Side-chain changes in a minibinder against a bacterial acetyltransferase

The target is [ribosomal protein bS18]-alanine N-acetyltransferase from Gammaproteobacteria: MSAALDTWPPRIRPMTQLDLPAVWEIEKNAYDYPWSRGIFVDCLRIPYVCEVIEERGVTLGYAIMSMGGDEAHLLNLCLAAPARGRGLGTRLLEHMMARATREGVGVLYLEVRPTNKTAIALYRRAGFRRIGVRKNYYRADQGREDALVLACSL

The starting design is a minibinder of 93 residues: MRVRLRAQLSDDISAEVEVEPKGNSYRAQVYIREKDGSNFYFITFLPKSVVRELDVDDEDDVRLVWLALRGDPPPDKEARAILRLIKEAARAL

Modelled complex:
Amino acid sequence: MSAALDTWPPRIRPMTQLDLPAVWEIEKNAYDYPWSRGIFVDCLRIPYVCEVIEERGVTLGYAIMSMGGDEAHLLNLCLAAPARGRGLGTRLLEHMMARATREGVGVLYLEVRPTNKTAIALYRRAGFRRIGVRKNYYRADQGREDALVLACSL
Amino acid sequence: MRVRLRAQLSDDISAEVEVEPKGNSYRAQVYIREKDGSNFYFITFLPKSVVRELDVDDEDDVRLVWLALRGDPPPDKEARAILRLIKEAARAL
Repeated sequence: MSAALDTWPPRIRPMTQLDLPAVWEIEKNAYDYPWSRGIFVDCLRIPYVCEVIEERGVTLGYAIMSMGGDEAHLLNLCLAAPARGRGLGTRLLEHMMARATREGVGVLYLEVRPTNKTAIALYRRAGFRRIGVRKNYYRADQGREDALVLACSL
Repeated sequence: MRVRLRAQLSDDISAEVEVEPKGNSYRAQVYIREKDGSNFYFITFLPKSVVRELDVDDEDDVRLVWLALRGDPPPDKEARAILRLIKEAARAL
């Protein structure tokens, strides 16, 4: 028997309350202005579409999306730092897009900080294009920062 | 099919809320203007059943409106008033 037989590929599954400590730890380490743990509780309660990507019981990332009729809004997509560079962001994003497509969504929107070049590249590779700017959308050290608005037809 | 409401929420803050049905949810666009000329807006999707149940006096319910913002909401009084406007607009649909 080789150790390779015990390696499972990462999998994506619904987020639960039990995931929240790990999810919040990833969030705190990824953003200057993270969501609070209570916000994640609220996302599960409403509920939005909340998914985690994990490997052998270790949470590697998560995504949160709201849907309304033919539109959806990707609210958060985040990987833990050690999980980056493995194509897992693409897998998680494609999973969310497929879920939206199954629910009849024709367009998926998101906002992204202009300085988040890694996320912008991921979204552009997935077919998102810039459709606008929301002024003063994000909190910043010196007031507020604009957001780029990206959209993808599904 | 959409309802737009405007209100002066305080001496310093005015708001416009636009709500329209989108499947089993409402799409709510919230535009906020402050006295110093600054402004911002955001869009949120709230399930229709959830909108009926949201309590403007419950801090957690008020917070649900602001998920996409990723920053501080308006002061509590104004944030509650905006949720009230969303509920009022939804009832008019």

The site includes a target helix carrying I39, D42, R45 and I46, strands bearing S66 to G69, E71, H73 and R134, and a loop with Y137, R139 and R144. The binder meets it mainly through its fourth strand, its second helix and the loop after that helix. All structures and binding outcomes here come from a model, and none has been measured.

Trial 1 changes the binder from F to R at position 40 and Y to V at position 41. Predicted affinity is higher, and this variant becomes the running best. On the fourth strand, F40 only grazes target K135, whereas arginine lies against target N136 and R144, despite the latter's like charge. Valine gives up the tyrosine's hydrogen bond to target R134, and binder D72 gains a salt bridge with target R144. Neither change can be credited alone.

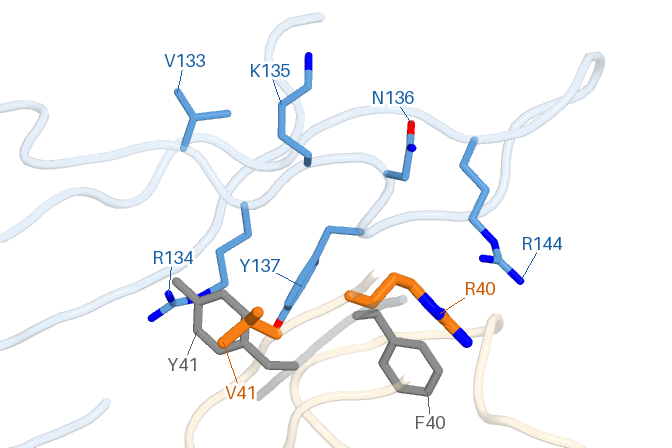
F to R at position 40 and Y to V at position 41, with old side chains gray, new ones orange, and target residues including R134, N136 and R144 blue. Only one of the repeated predictions is pictured each time, with dashes for its possible hydrogen bonds; a bond that most other predictions lack is treated as absent in the text.

Trial 2 makes N to Q at position 39 and D to N at position 72. The pair is computed to be strongly unfavorable. In the running best, N39 on the fourth strand hardly reaches target K135, but loop residue D72 rests against target R139 and R144. Removing its charge plausibly costs the salt bridge to R144, although the variant has no reliable modelled placement to inspect.

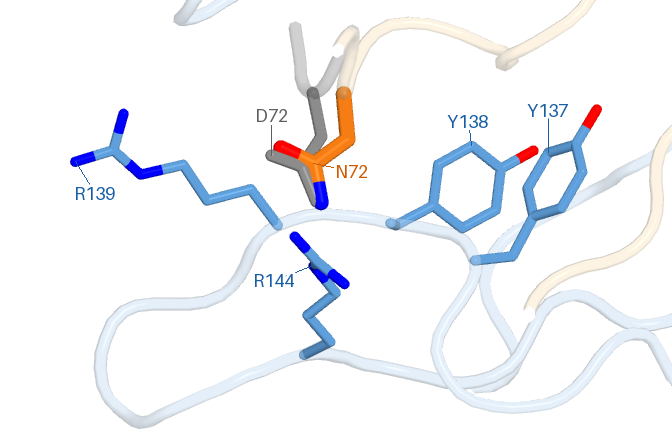
D to N at position 72, overlaid on the earlier design's pose beside target R139 and R144.

Trial 3 combines F to Y at position 42, L to S at position 46 and R to K at position 70. Predicted affinity is far lower, and the binding arrangement is uncertain. Beforehand, F42 and L46 on the fourth strand respectively touch target Y137 and skim target Y48, while loop residue R70 pairs with target E27 and lies against target Y31, W35 and Y138. Lysine lacks arginine's flat guanidinium group, which suits aromatic neighbors, but any of the changes could be responsible.

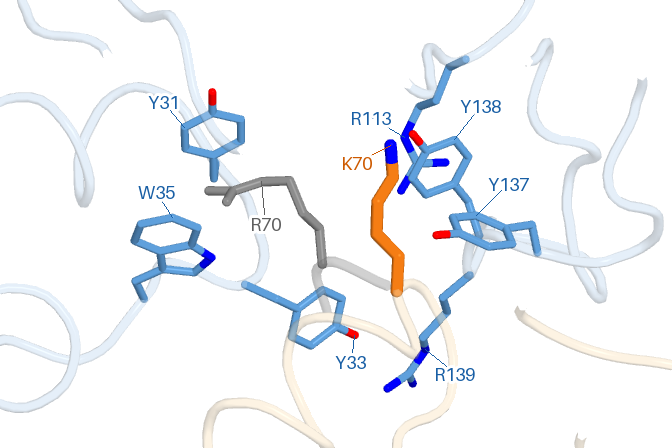
R to K at position 70, overlaid on the earlier pose near target Y31, W35 and Y138.

Trial 4 changes only D to E at position 72. This is computed to be highly unfavorable, with no dependable pose. Glutamate keeps the charge but adds a methylene, suggesting that the position beside target R139 and R144 needs aspartate's shorter geometry.

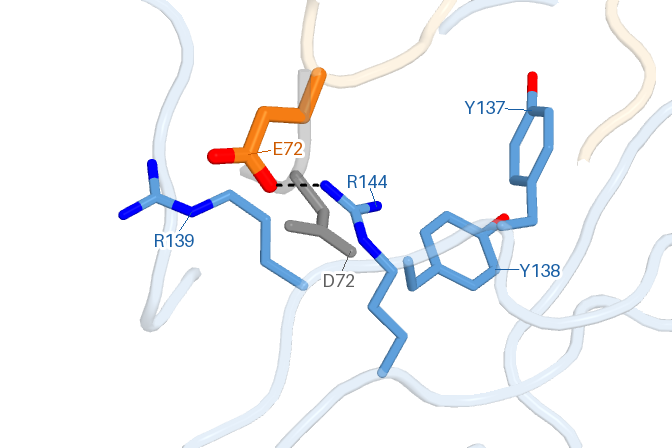
D to E at position 72, with target Y137, Y138, R139 and R144.

Trial 5 makes F to L at position 45, on the fourth strand. Predicted affinity is higher, and leucine is carried forward. It keeps the ring's contacts with target G68, E71 and H73 and adds target S66, M67 and A72, though a backbone hydrogen bond to target Y48 drops out. The smaller, branched side chain may fit more closely against the target strands.

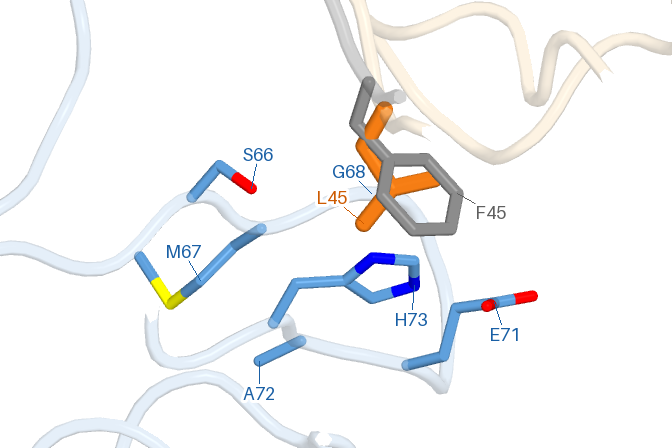
F to L at position 45, among target S66, M67, G68, E71, A72 and H73.

Trial 6 pairs L to V at position 45 with D to Q at position 72. Predicted affinity is much lower, and the binder cannot be placed with confidence. Valine may be too short to reach leucine's partners, and glutamine cannot form the salt bridge with target R144. These effects cannot be separated.

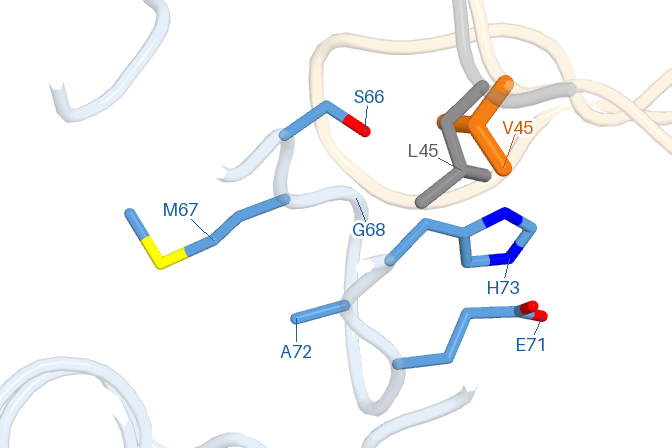
L to V at position 45, overlaid on the earlier pose near target M67, E71 and H73.

Trial 7 introduces F to Y at position 42 and K to E at position 77. The result is computed to be strongly unfavorable. Tyrosine stays against target Y137 and adds a hydrogen bond to target R144, while position 77, in the third helix, has no lasting target contact. The salt bridges from binder K22, E34 and R70 to target D70, R144 and E27, respectively, disappear. A new hydrogen bond need not improve the whole interface.

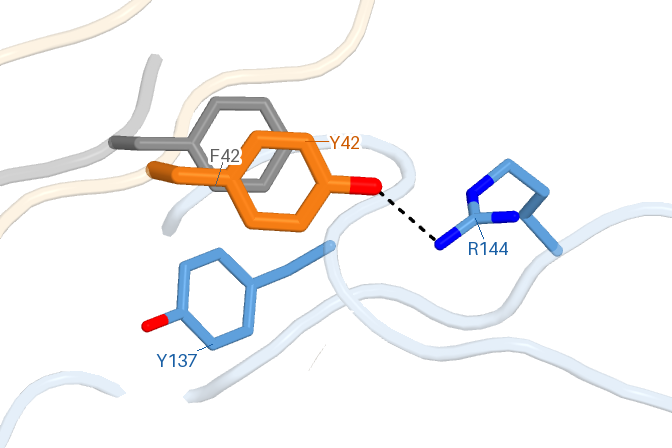
F to Y at position 42, beside target Y137 and R144.

Trial 8 makes S to T at position 38, F to Y at position 42 and I to T at position 43, all on the fourth strand. Predicted affinity is far lower. Binder T38 meets target N136, Y42 again bonds to target R144, and T43 trades isoleucine's packing against target R134 for a hydrogen bond. Binder R70 also switches from target E27 to E111. The polar contacts may not repay the lost packing and the cost of shedding water.

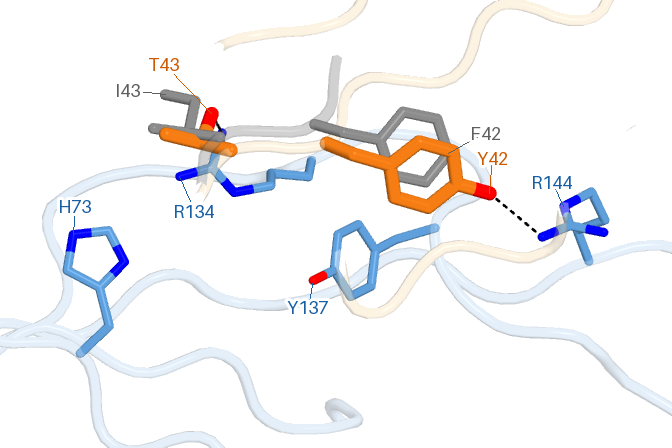
I to T at position 43 and F to Y at position 42, with target H73, R134, Y137 and R144.

Trial 9 combines I to L at position 13, F to Y at position 42 and L to I at position 64. Predicted affinity is far higher, and all three enter the running best. Position 13, on the second strand, stays off the interface, and I64, in the second helix, retains leucine's contacts with target D42 and I46. Binder V41 and P47 gain packing against target R134 and I46, respectively, and binder D60 gains a backbone hydrogen bond to target R45. Tyrosine touches target Y137, this time without bonding to R144. A subtle reseating may explain the gain, but no single change is isolated.

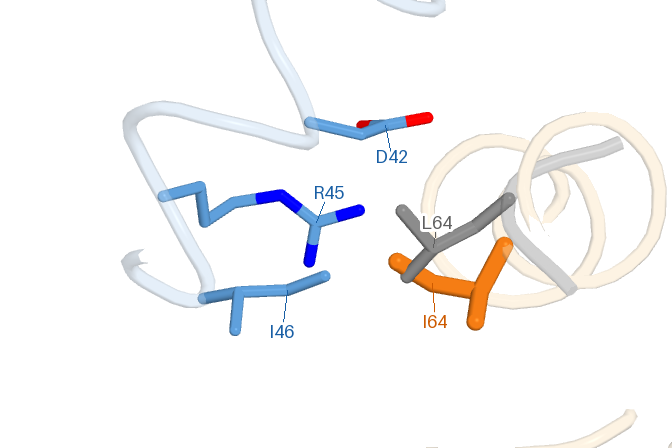
L to I at position 64, beside target D42, R45 and I46.

Trial 10 makes Y to W at position 42 and D to N at position 60. Together they are computed to be very unfavorable. Tryptophan still meets target Y137, but N60, in the second helix, loses the backbone bond to target R45. Binder R70 loses hydrogen bonds to target W35 and Y137, perhaps because the larger ring disturbs that region.

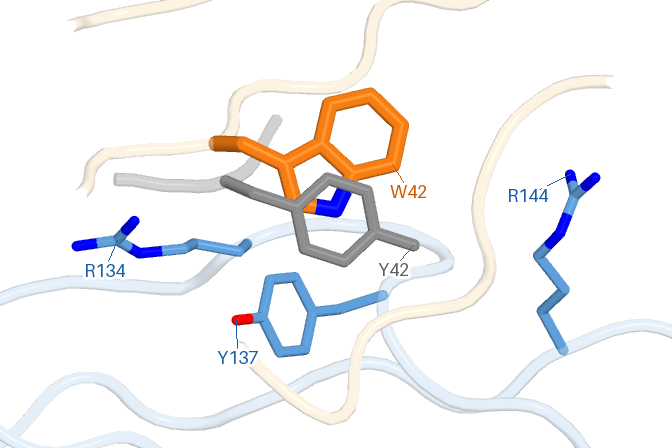
Y to W at position 42, with target R134, Y137 and R144.

Trial 11 brings N to K at position 39, T to G at position 44 and P to Q at position 73. Predicted affinity is much lower. These positions have little or no target contact, yet binder V41 and I43 lose packing against target R134 and H73. Glycine in a strand and the removal of a loop proline could both loosen the binder.

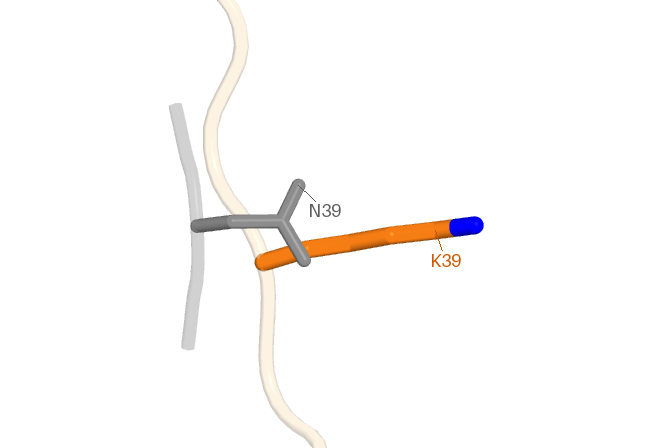
N to K at position 39, with no target residue close enough to draw.

Trial 12 pairs N to K at position 39 with A to L at position 68. Predicted affinity is essentially unchanged, so the running best stands. Lysine, like asparagine, only brushes target K135 and N136, and position 68 in the second helix makes no stable contact either way. This suggests that lysine was not the main problem in trial 11.

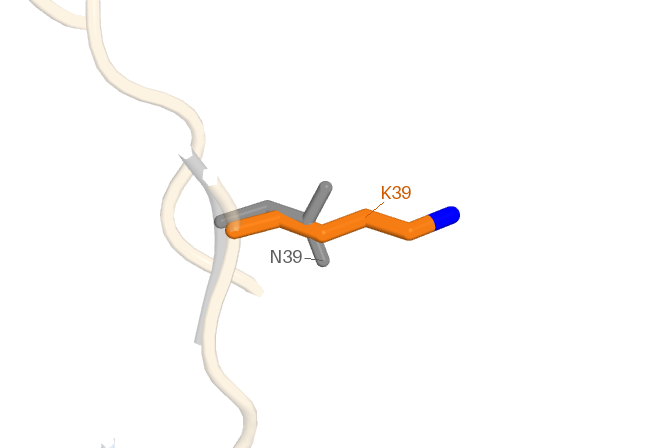
N to K at position 39, with no target residue in drawing range.

Trial 13 changes A to I at position 28, on the third strand. It is computed to be strongly unfavorable. Neither side chain holds a target contact, but binder D60 and R63 lose hydrogen bonds to target R45 and G38. The extra bulk may shift the second helix from within the fold.

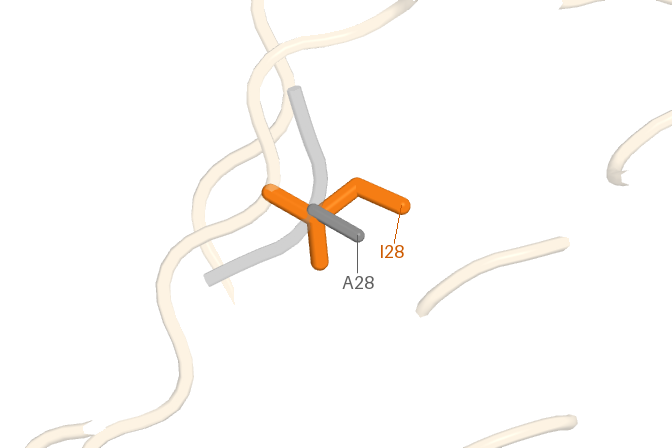
A to I at position 28, with no target residue near enough to show.

Trial 14 makes R to L at position 27, also on the third strand. Predicted affinity is far lower, and no trustworthy pose emerges. Arginine forms a salt bridge with target E71 that leucine cannot supply, so this charge pair appears important.

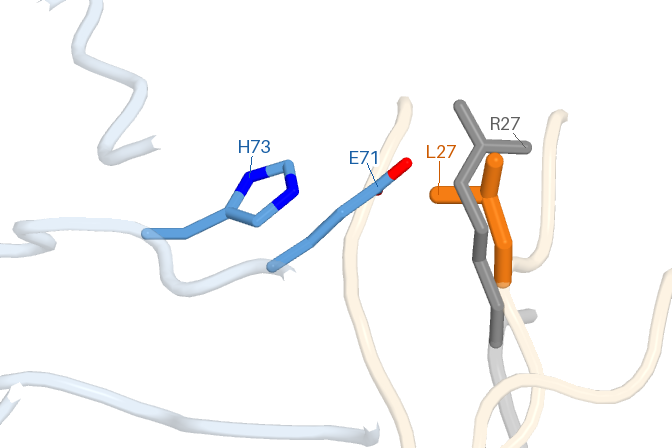
R to L at position 27, near target E71 and H73.

Trial 15 combines R to M at position 40 and L to D at position 54. The combination is computed to be highly unfavorable. Methionine removes the like charge beside target R144 but loses contact with target N136. At loop position 54, aspartate gives up a faint contact with target R45, and replacing a hydrophobic residue there may also unsettle the fold.

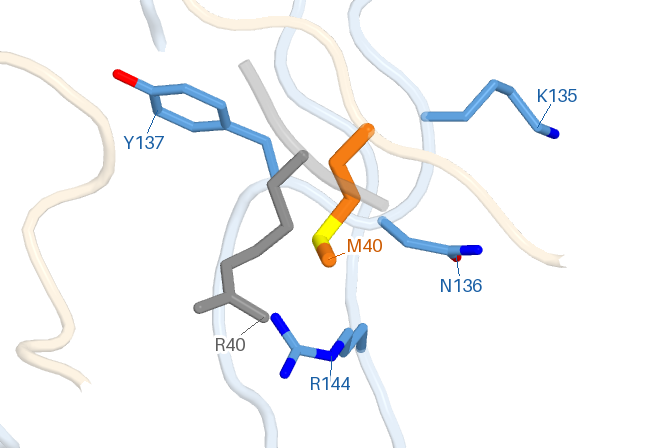
R to M at position 40, with target K135, N136, Y137 and R144.

Trial 16 makes D to E at position 12, A to I at position 28 and T to G at position 44. Predicted affinity is much lower. Loop position 12 and the two strand positions scarcely engage the target, yet binder D60 and D61 lose their bonds to target R45. Given trial 13, isoleucine could suffice to explain the loss.

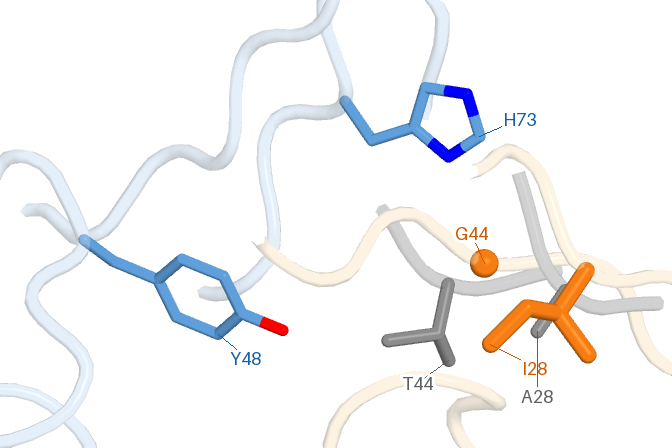
T to G at position 44 and A to I at position 28, with target Y48 and H73.

The overall best comes from trial 9 and carries the changes of trials 1, 5 and 9. Its modelled interface is confident, and its predicted affinity is far higher than the starting design's: MRVRLRAQLSDDLSAEVEVEPKGNSYRAQVYIREKDGSNRVYITLLPKSVVRELDVDDEDDVRIVWLALRGDPPPDKEARAILRLIKEAARAL

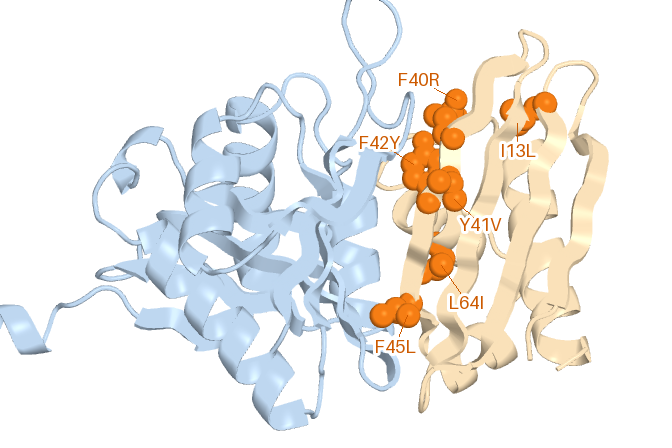
The final complex, with the target pale blue, the binder pale orange and side chains that differ from the start as orange spheres.

For this target, the predictions favor a packed fourth strand supported by well-placed charges. Binder position 45 prefers leucine to phenylalanine against the target strands, I43 covers target H73 and R134, and an aromatic ring at position 42 meets target Y137. Binder R40 and V41 are favored as a pair, and Y42 only in company with L13 and I64. Hydrophobic binder residues I64, W66 and L67 cover the target helix, while binder D61 and R63 pair with its R45 and D42.

The predictions also favor arginine at position 27 for target E71, aspartate at position 72 for target R139 and R144 and, less certainly, arginine at position 70 near target W35 and E111. They argue against lengthening or neutralizing binder D72, removing the charge of R27 or placing isoleucine at position 28. Glycine at position 44 and tryptophan at position 42 are also suspect, though each is tested only alongside other changes.